Substitutions in a minibinder against a pyridoxamine 5'-phosphate oxidase domain protein

The target is a pyridoxamine 5'-phosphate oxidase N-terminal domain-containing protein from Actinomycetes.

Target sequence: MDSLLPLADSRFVSLTTFRRSGEPVSTPVWVGRAGAALVVLTPAGSGKVTRLRSDPRVQIRPCGRFGKVADGVEPVDGTAELREAPADVDGARTVIRRTYPLESRIVLGIERLVERLRRRPRTERLALLIT

Starting binder sequence: NENLEYIISFFFMLKKLAKMIKKGKKLKEAEKLFDKVAKHFYAFYGGAPFDYDEKEKEWKDLKKEFKKLI

Folding the sequences together gives this model.
């Protein structure tokens, strides 16, 4: 039986959160590992944050970059804790940047370009700890 | 690394379009496409659900639109 922690090797996972109705919503995320937990950075204004504030249950599957999950892949159940404190967010950011070093640099460059050219406000993020 | 290839493609497209915008070259079209590509890029970090096959088709269409514009 696969545990939660090996999912950090997948680079992308499909993270499922639940509406109050019970309806599942899945989005692809980068995932890293911090000790006994998986770590995700997500925009503070995202739907998954709203859903996790009311229901902390999650399901996780390995996926491709657009979130596609291969047939027959069973979910791994977990619980997500929201971490908003700057130190927790910075710690999660460090984990993600170490896990995706080249990708993170390029993504940062893209964000700076869009922010400068289109005067887009910086995307505020918070951390998810998944156990 | 397939993920890195896609990220590099976003960077290339956005830089090229930004240069066109700064020069005023095909300005309306370049700005519109820049915003579409940026929106698609931010979906990687997004919190909104999407149809996976539709998103893949969207990416292919953006690349075609880019090739026609440059």
């Amino acid at each position: 039986m696969d545990s939660l922690l090996p999912l950090a090797d997948s680079r992308f996972v499909s993270l499922t959160t639940f509406r109050r109705s019970g309806e599942p919503v899945s989005t692809p995320v980068w995932v890293g590992r911090a000790g006994a937990a998986l770590v995700v950075l997500t925009p503070a204004g995202s739907g998954k944050v709203t859903r996790l504030r009311s229901d902390p249950r999650v399901q996780i599957r390995p996926c491709g970059r657009f979130g596609k999950v291969a047939d027959g892949v069973e979910p791994v159940d977990g619980t997500a804790e929201l971490r908003e404190a700057p130190a927790d967010v910075d710690g999660a950011r460090t984990v993600i940047r170490r896990t995706y070093p080249l990708e993170s640099r390029i993504v940062l460059g893209i964000e700076r370009l869009v922010e400068r050219l289109r005067r887009r406000p910086r995307t505020e993020r918070l951390a998810l700890l998944i156990t | 690394n397939e993920n890195l290839e896609y990220i590099i493609s976003f960077f290339f497209m956005l830089k090229k379009l930004a240069k066109m915008i700064k020069k005023g070259k095909k300005l309306k079209e370049a700005e519109k496409l820049f915003d579409k590509v940026a929106k698609h890029f931010y979906a990687f970090y997004g919190g909104a659900p999407f149809d996976y096959d539709e998103k893949e088709k969207e990416w292919k269409d953006l690349k075609k639109e880019f090739k026609k514009l440059i």

All structures here are computer models, and the effects on binding are predicted from them rather than measured.

What does Y42W, in the binder's second helix, do to the starting design? The predicted effect is negative. Y42 lies against the target's E111, V114 and R120, whereas tryptophan keeps E111 and V114 but exchanges R120 for I110. The larger ring may fit this stretch of target helix less well, and a new salt bridge from binder E56 to target R65 does not appear to compensate. The start remains the working design.

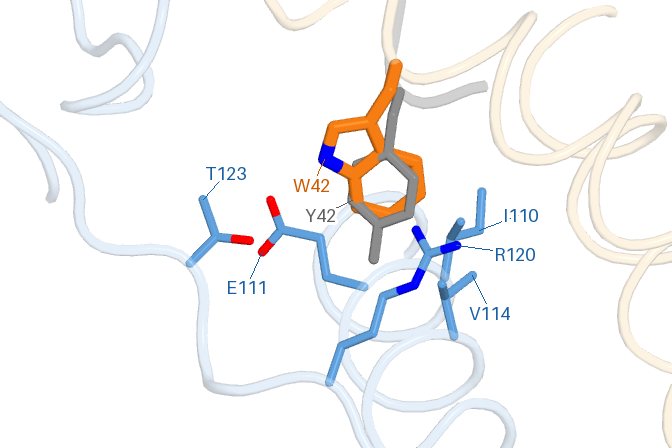
Y42W beside target I110, E111, V114, R120 and T123, with the old side chain in gray, the new one in orange and target residues in blue. Each close-up shows one of several predicted models, with close polar atoms joined by dashes; only those that persist from model to model count as bonds in the text.

How does Y45D, which puts a short acid in the same helix, compare? Predicted binding is about the same. The tyrosine rests on target W30 and V107, while the aspartate touches P43 and forms a salt bridge with R125. A charge pair plausibly makes up for the lost nonpolar contact. The working design keeps Y45.

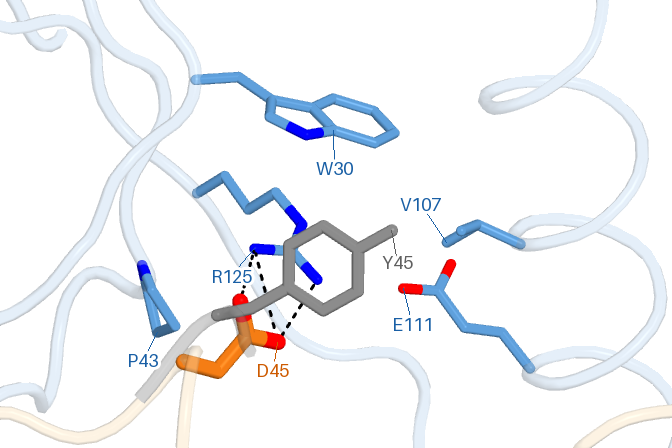
Y45D with target W30, P43, V107, E111 and R125.

What comes of adding a hydroxyl to the neighboring binder residue with F44Y? The calculation has no real preference. Both rings contact target R65 and F66, and the tyrosine also reaches F12, while binder E56 gains a salt bridge to R65. These additions bring no clear predicted benefit, and the substitution is set aside.

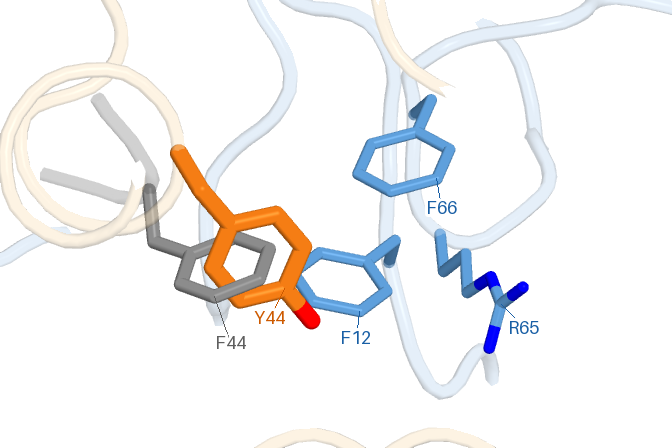
F44Y with target F12, R65 and F66.

How does I7L, in the binder's first helix, fare? This variant is predicted to bind more tightly and becomes the working design. Isoleucine touches target W30, E103, I106 and V107, and leucine keeps all but W30, so the contacts alone do not explain the gain. Leucine branches farther from the backbone and generally suits helices better, which may let it settle more easily against the target helix.

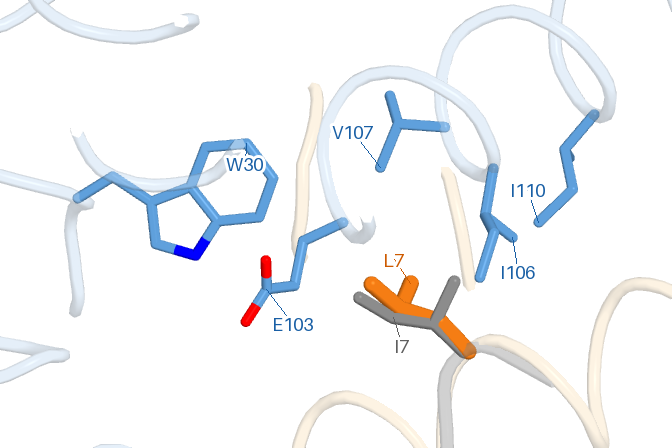
I7L among target W30, E103, I106, V107 and I110.

What happens when that position changes again, with L7H? The substitution is disfavored by the calculation. Where leucine spans target E103, I106 and V107, histidine meets only I106. A flat, polar ring is probably a poor match for this largely nonpolar patch. Although binder A18 picks up a contact with target L113, the working design stays with L7.

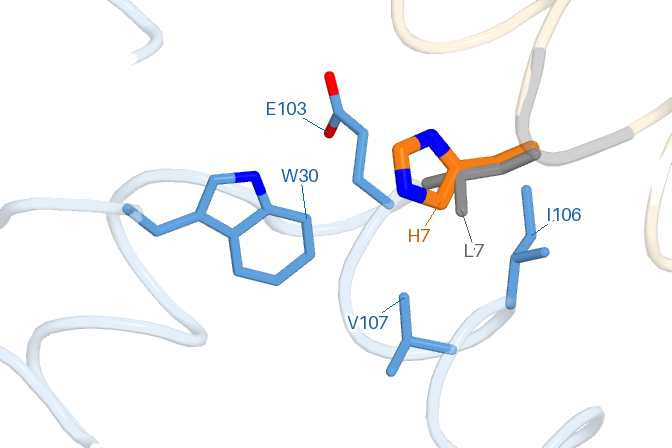
L7H with target W30, E103, I106 and V107.

What is the effect of Y52P, in the binder's third helix? The predicted effect is positive, and P52 joins L7 in the working design. Tyrosine contacts F66 and G67 in a target loop, and proline extends this to K68. Its compact, rigid ring may suit both that loop and the beginning of a binder helix. Changes farther away could also contribute: binder Y45 leaves target W30, touches P43 and forms a hydrogen bond with E111.

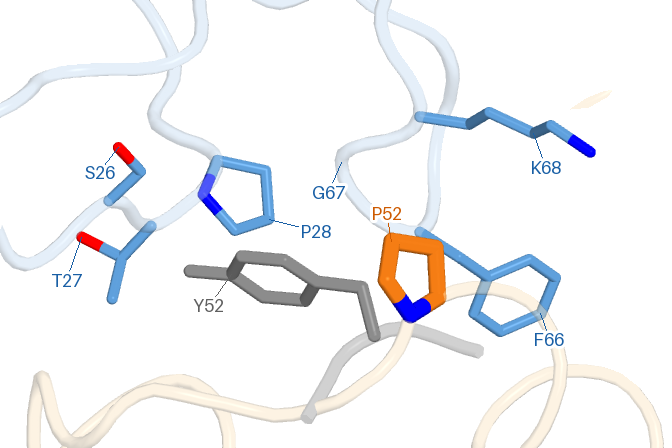
Y52P near target S26, T27, P28, F66, G67 and K68.

How does a round combining E31D and Y45Q, both in the second helix, turn out? Predicted binding is essentially unchanged. The shorter acid at binder position 31 preserves the salt bridge to target R118 and adds a backbone hydrogen bond with it. Glutamine gives up the tyrosine's packing against target P43, E111 and T123 but retains its hydrogen bonds to E111 and R125, which may be enough here. Neither substitution is carried forward.

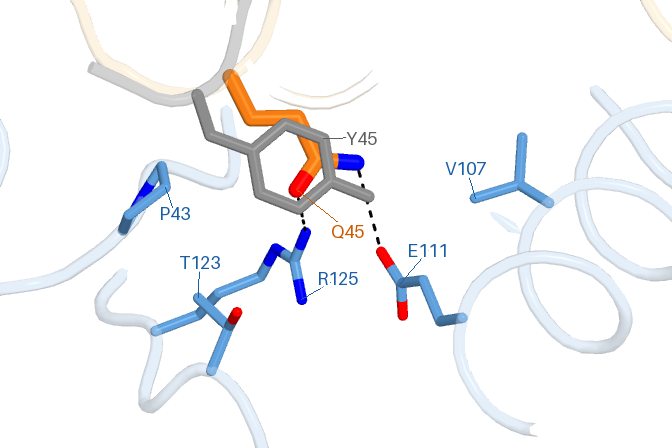
Y45Q with target P43, V107, E111, T123 and R125.

What about F50Y, in the loop before the binder's third helix, together with P52I? The resulting design is predicted to bind more weakly. Y50 keeps the phenylalanine's contact with target P28, and it also touches F66 and hydrogen bonds to its backbone. I52 meets target F66, G67 and K68 just as proline does. The cost may lie in losing proline's rigidity, or in binder Y45 parting from target P43 and E111, but this round cannot separate the substitutions. F50 and P52 stay.

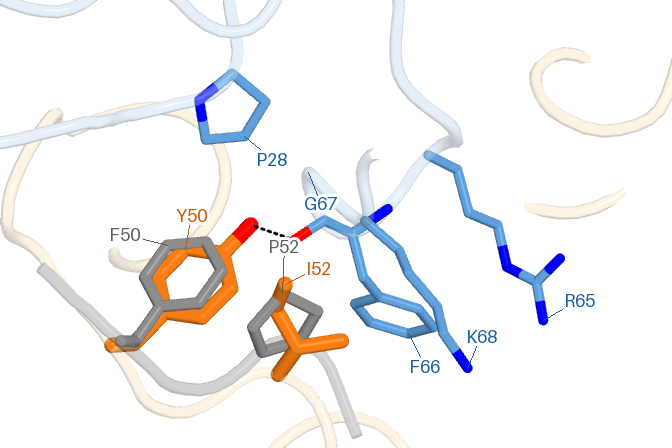
F50Y and P52I with target P28, R65, F66, G67 and K68.

What follows when F10V in the first helix is paired with F44V in the second? The pair is favored by the calculation, and both enter the working design. V10 touches target I110 as the phenylalanine did, and V44 keeps target F66 while losing P28. Around them, binder E2, H40 and Y42 gain contacts with target R65, F66 and E111, respectively, while binder L14 loses I110 and Y45 loses P43 and its hydrogen bond to E111. Smaller side chains may let the helices seat more comfortably, though neither substitution can be credited alone.

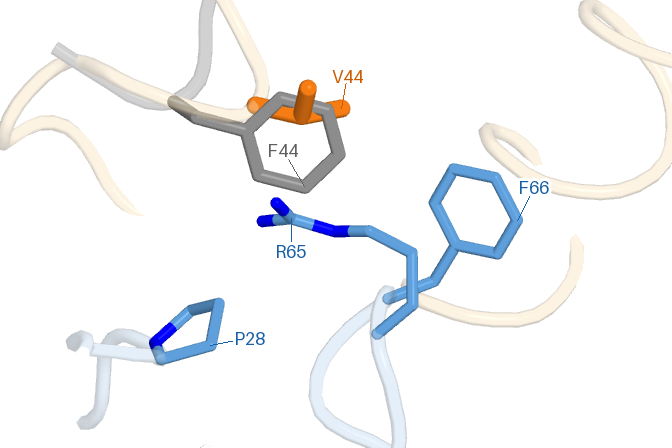
F44V with target P28, R65 and F66.

How does the design respond to D35G in the second helix plus E56A in the third? The predicted effect is negative, so both are dropped. D35 forms a salt bridge with target R118, which glycine hardly reaches, whereas alanine at position 56 still touches target F66 as the glutamate did. The missing charge pair and glycine's tendency to loosen a helix are likely causes, although E56A may share the responsibility.

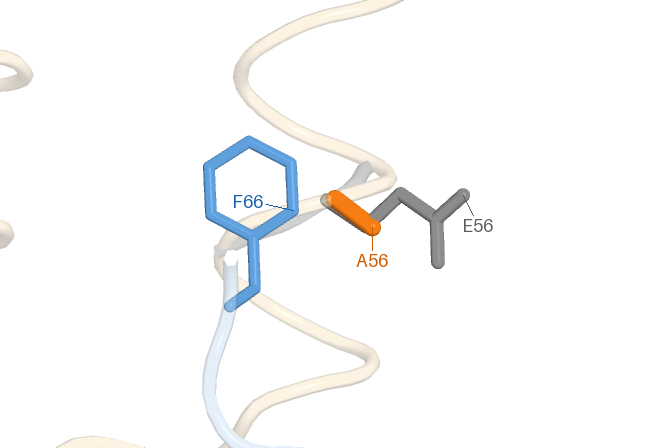
E56A beside target F66.

Where does I8Y in the first helix, combined with D35L, rank? It falls below the working design, with weaker predicted binding, and is not kept. Tyrosine turns a glancing contact with target I106 into fuller packing. Leucine lies against target R118 but cannot pair with its charge as aspartate does. Binder F41 and Y45 also lose their respective contacts with target E111 and V107. Since leucine suits helices, the lost salt bridge is a more plausible cause than helix disruption, but I8Y is not tested alone.

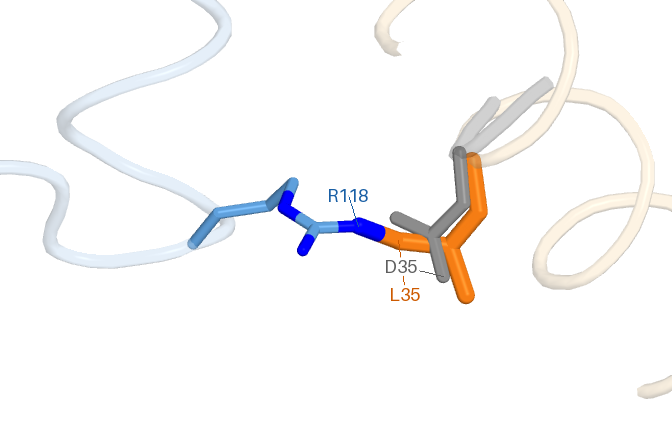
D35L beside target R118.

What do D35P and Y45S do together in the second helix? The calculation disfavors them, and the working design is unchanged. Proline only grazes target R118, so the salt bridge disappears, and it may also distort the helix. Serine keeps the hydrogen bond that Y45 now makes to target R65 but loses the ring's packing against W30, R65 and V107. Either substitution could be costly, though the earlier tolerance at position 45 points more toward position 35.

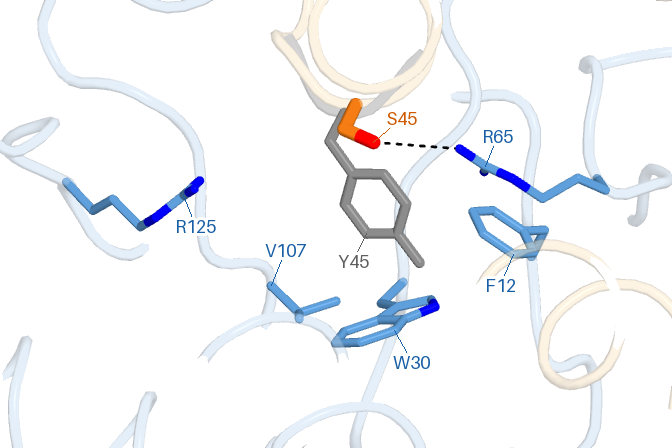
Y45S with target F12, W30, R65, V107 and R125.

How does F41Y, also in the second helix, affect the design? The predicted effect is neutral. Phenylalanine sits against target V107, I110 and E111. Tyrosine holds on to I110 and E111 and adds a hydrogen bond to the latter, but no longer touches V107. The polar gain and nonpolar loss may roughly cancel, and F41 is retained.

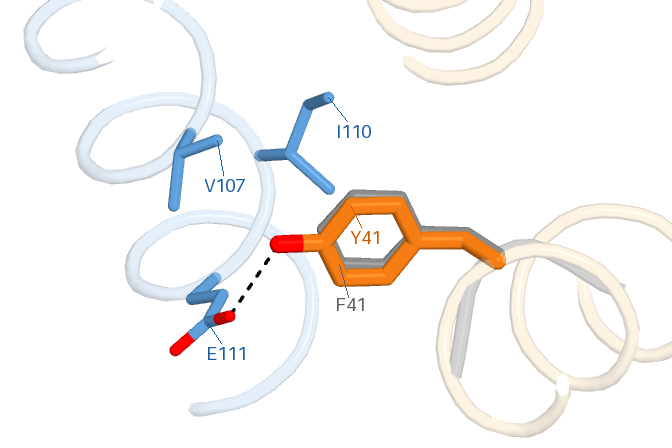
F41Y with target V107, I110 and E111.

What results from lengthening an acid in the third helix with D53E? The variant is predicted to bind about as tightly as the working design. Aspartate and glutamate each form a salt bridge with target K68, whose long, flexible side chain can probably accommodate either reach. D53 stays in place.

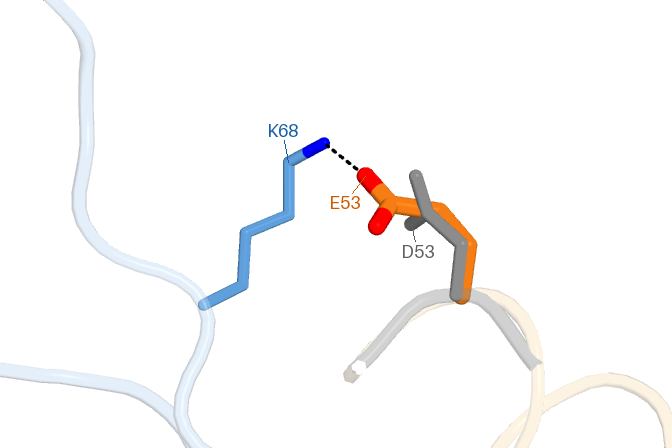
D53E beside target K68.

What does the calculation make of Y42D, in the second helix? This substitution is disfavored, and Y42 remains. Aspartate forms a salt bridge with target R120 but gives up the tyrosine's packing against E111, V114 and R120, and binder F41 loses E111 too. Taken with Y42W, this suggests that the site rewards a ring of tyrosine's size and shape more than added bulk or a charge pair.

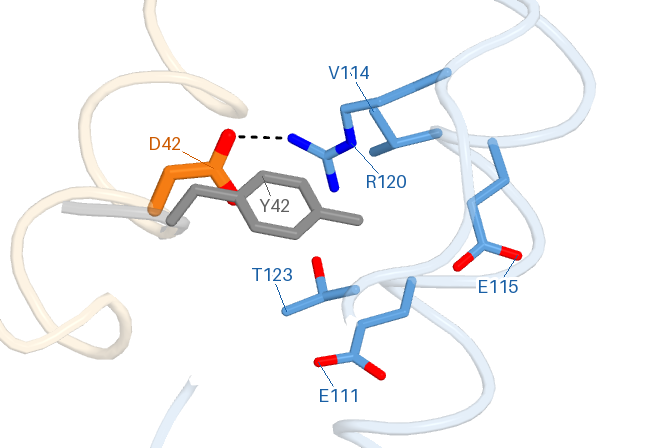
Y42D with target E111, V114, E115, R120 and T123.

How does N3L, early in the first helix, fare alongside D53E? Predicted binding shows no clear change. Asparagine touches target R11 and F12 and hydrogen bonds to R65, while leucine lies against F12, W30 and R65 without that bond. Nearby, binder E2 gains a backbone hydrogen bond with R65, and binder Y45 loses W30. Because D53E is neutral by itself, N3L looks like an even trade of polar for nonpolar contact. Neither is adopted.

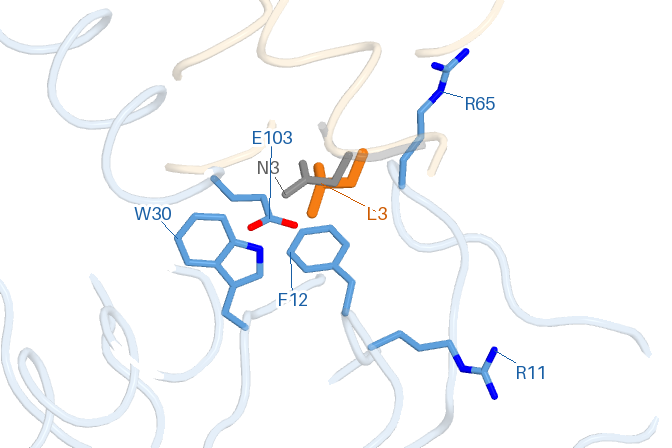
N3L with target R11, F12, W30, R65 and E103.

The best design in the series carries I7L, F10V, F44V and Y52P. It is predicted to bind far more tightly than the start, and its interface is modelled with confidence.

Final binder sequence: NENLEYLISVFFMLKKLAKMIKKGKKLKEAEKLFDKVAKHFYAVYGGAPFDPDEKEKEWKDLKKEFKKLI

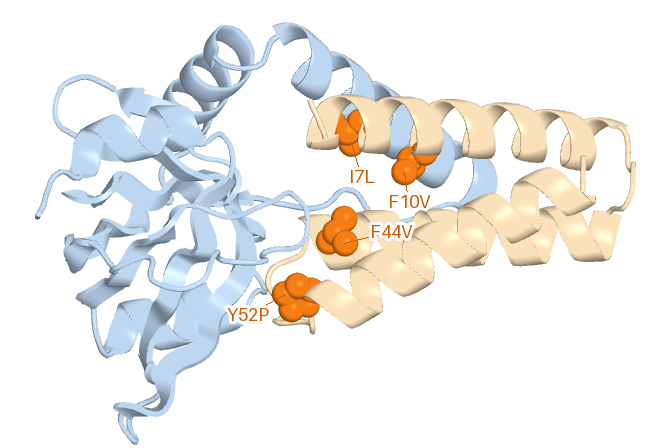
The whole final complex, with the target in pale blue, the binder in pale orange and the side chains from I7L, F10V, F44V and Y52P as orange spheres.

Against this target, the predictions favor nonpolar side chains along the helical surface bearing I106, V107, I110 and V114. The binder covers it with L7, V10, F11, F34, A38, F41 and Y42. Leucine is preferred to isoleucine or histidine at position 7, and tyrosine to tryptophan or aspartate at 42, while 41 accepts phenylalanine or tyrosine. The target's F66 loop forms the other main contact area, met by binder Y6, H40, V44, F50, P52, E56 and W59. Compact residues are favored at two of these positions: proline at 52, and valine at 44 when accompanied by valine at 10.

At the edges, the favored design sets acids against the target's basic residues. Binder position 53 pairs with target K68 as either aspartate or glutamate. D35 pairs with target R118 and appears worth keeping, since every variant lacking it is predicted to bind more weakly, although each has a second substitution. Binder positions 3 and 45 tolerate some exchange between polar and nonpolar contacts. The predictions argue against a polar ring at 7, a larger ring or short acid at 42, an uncharged residue at 35, and the combination of tyrosine at 50 with isoleucine at 52.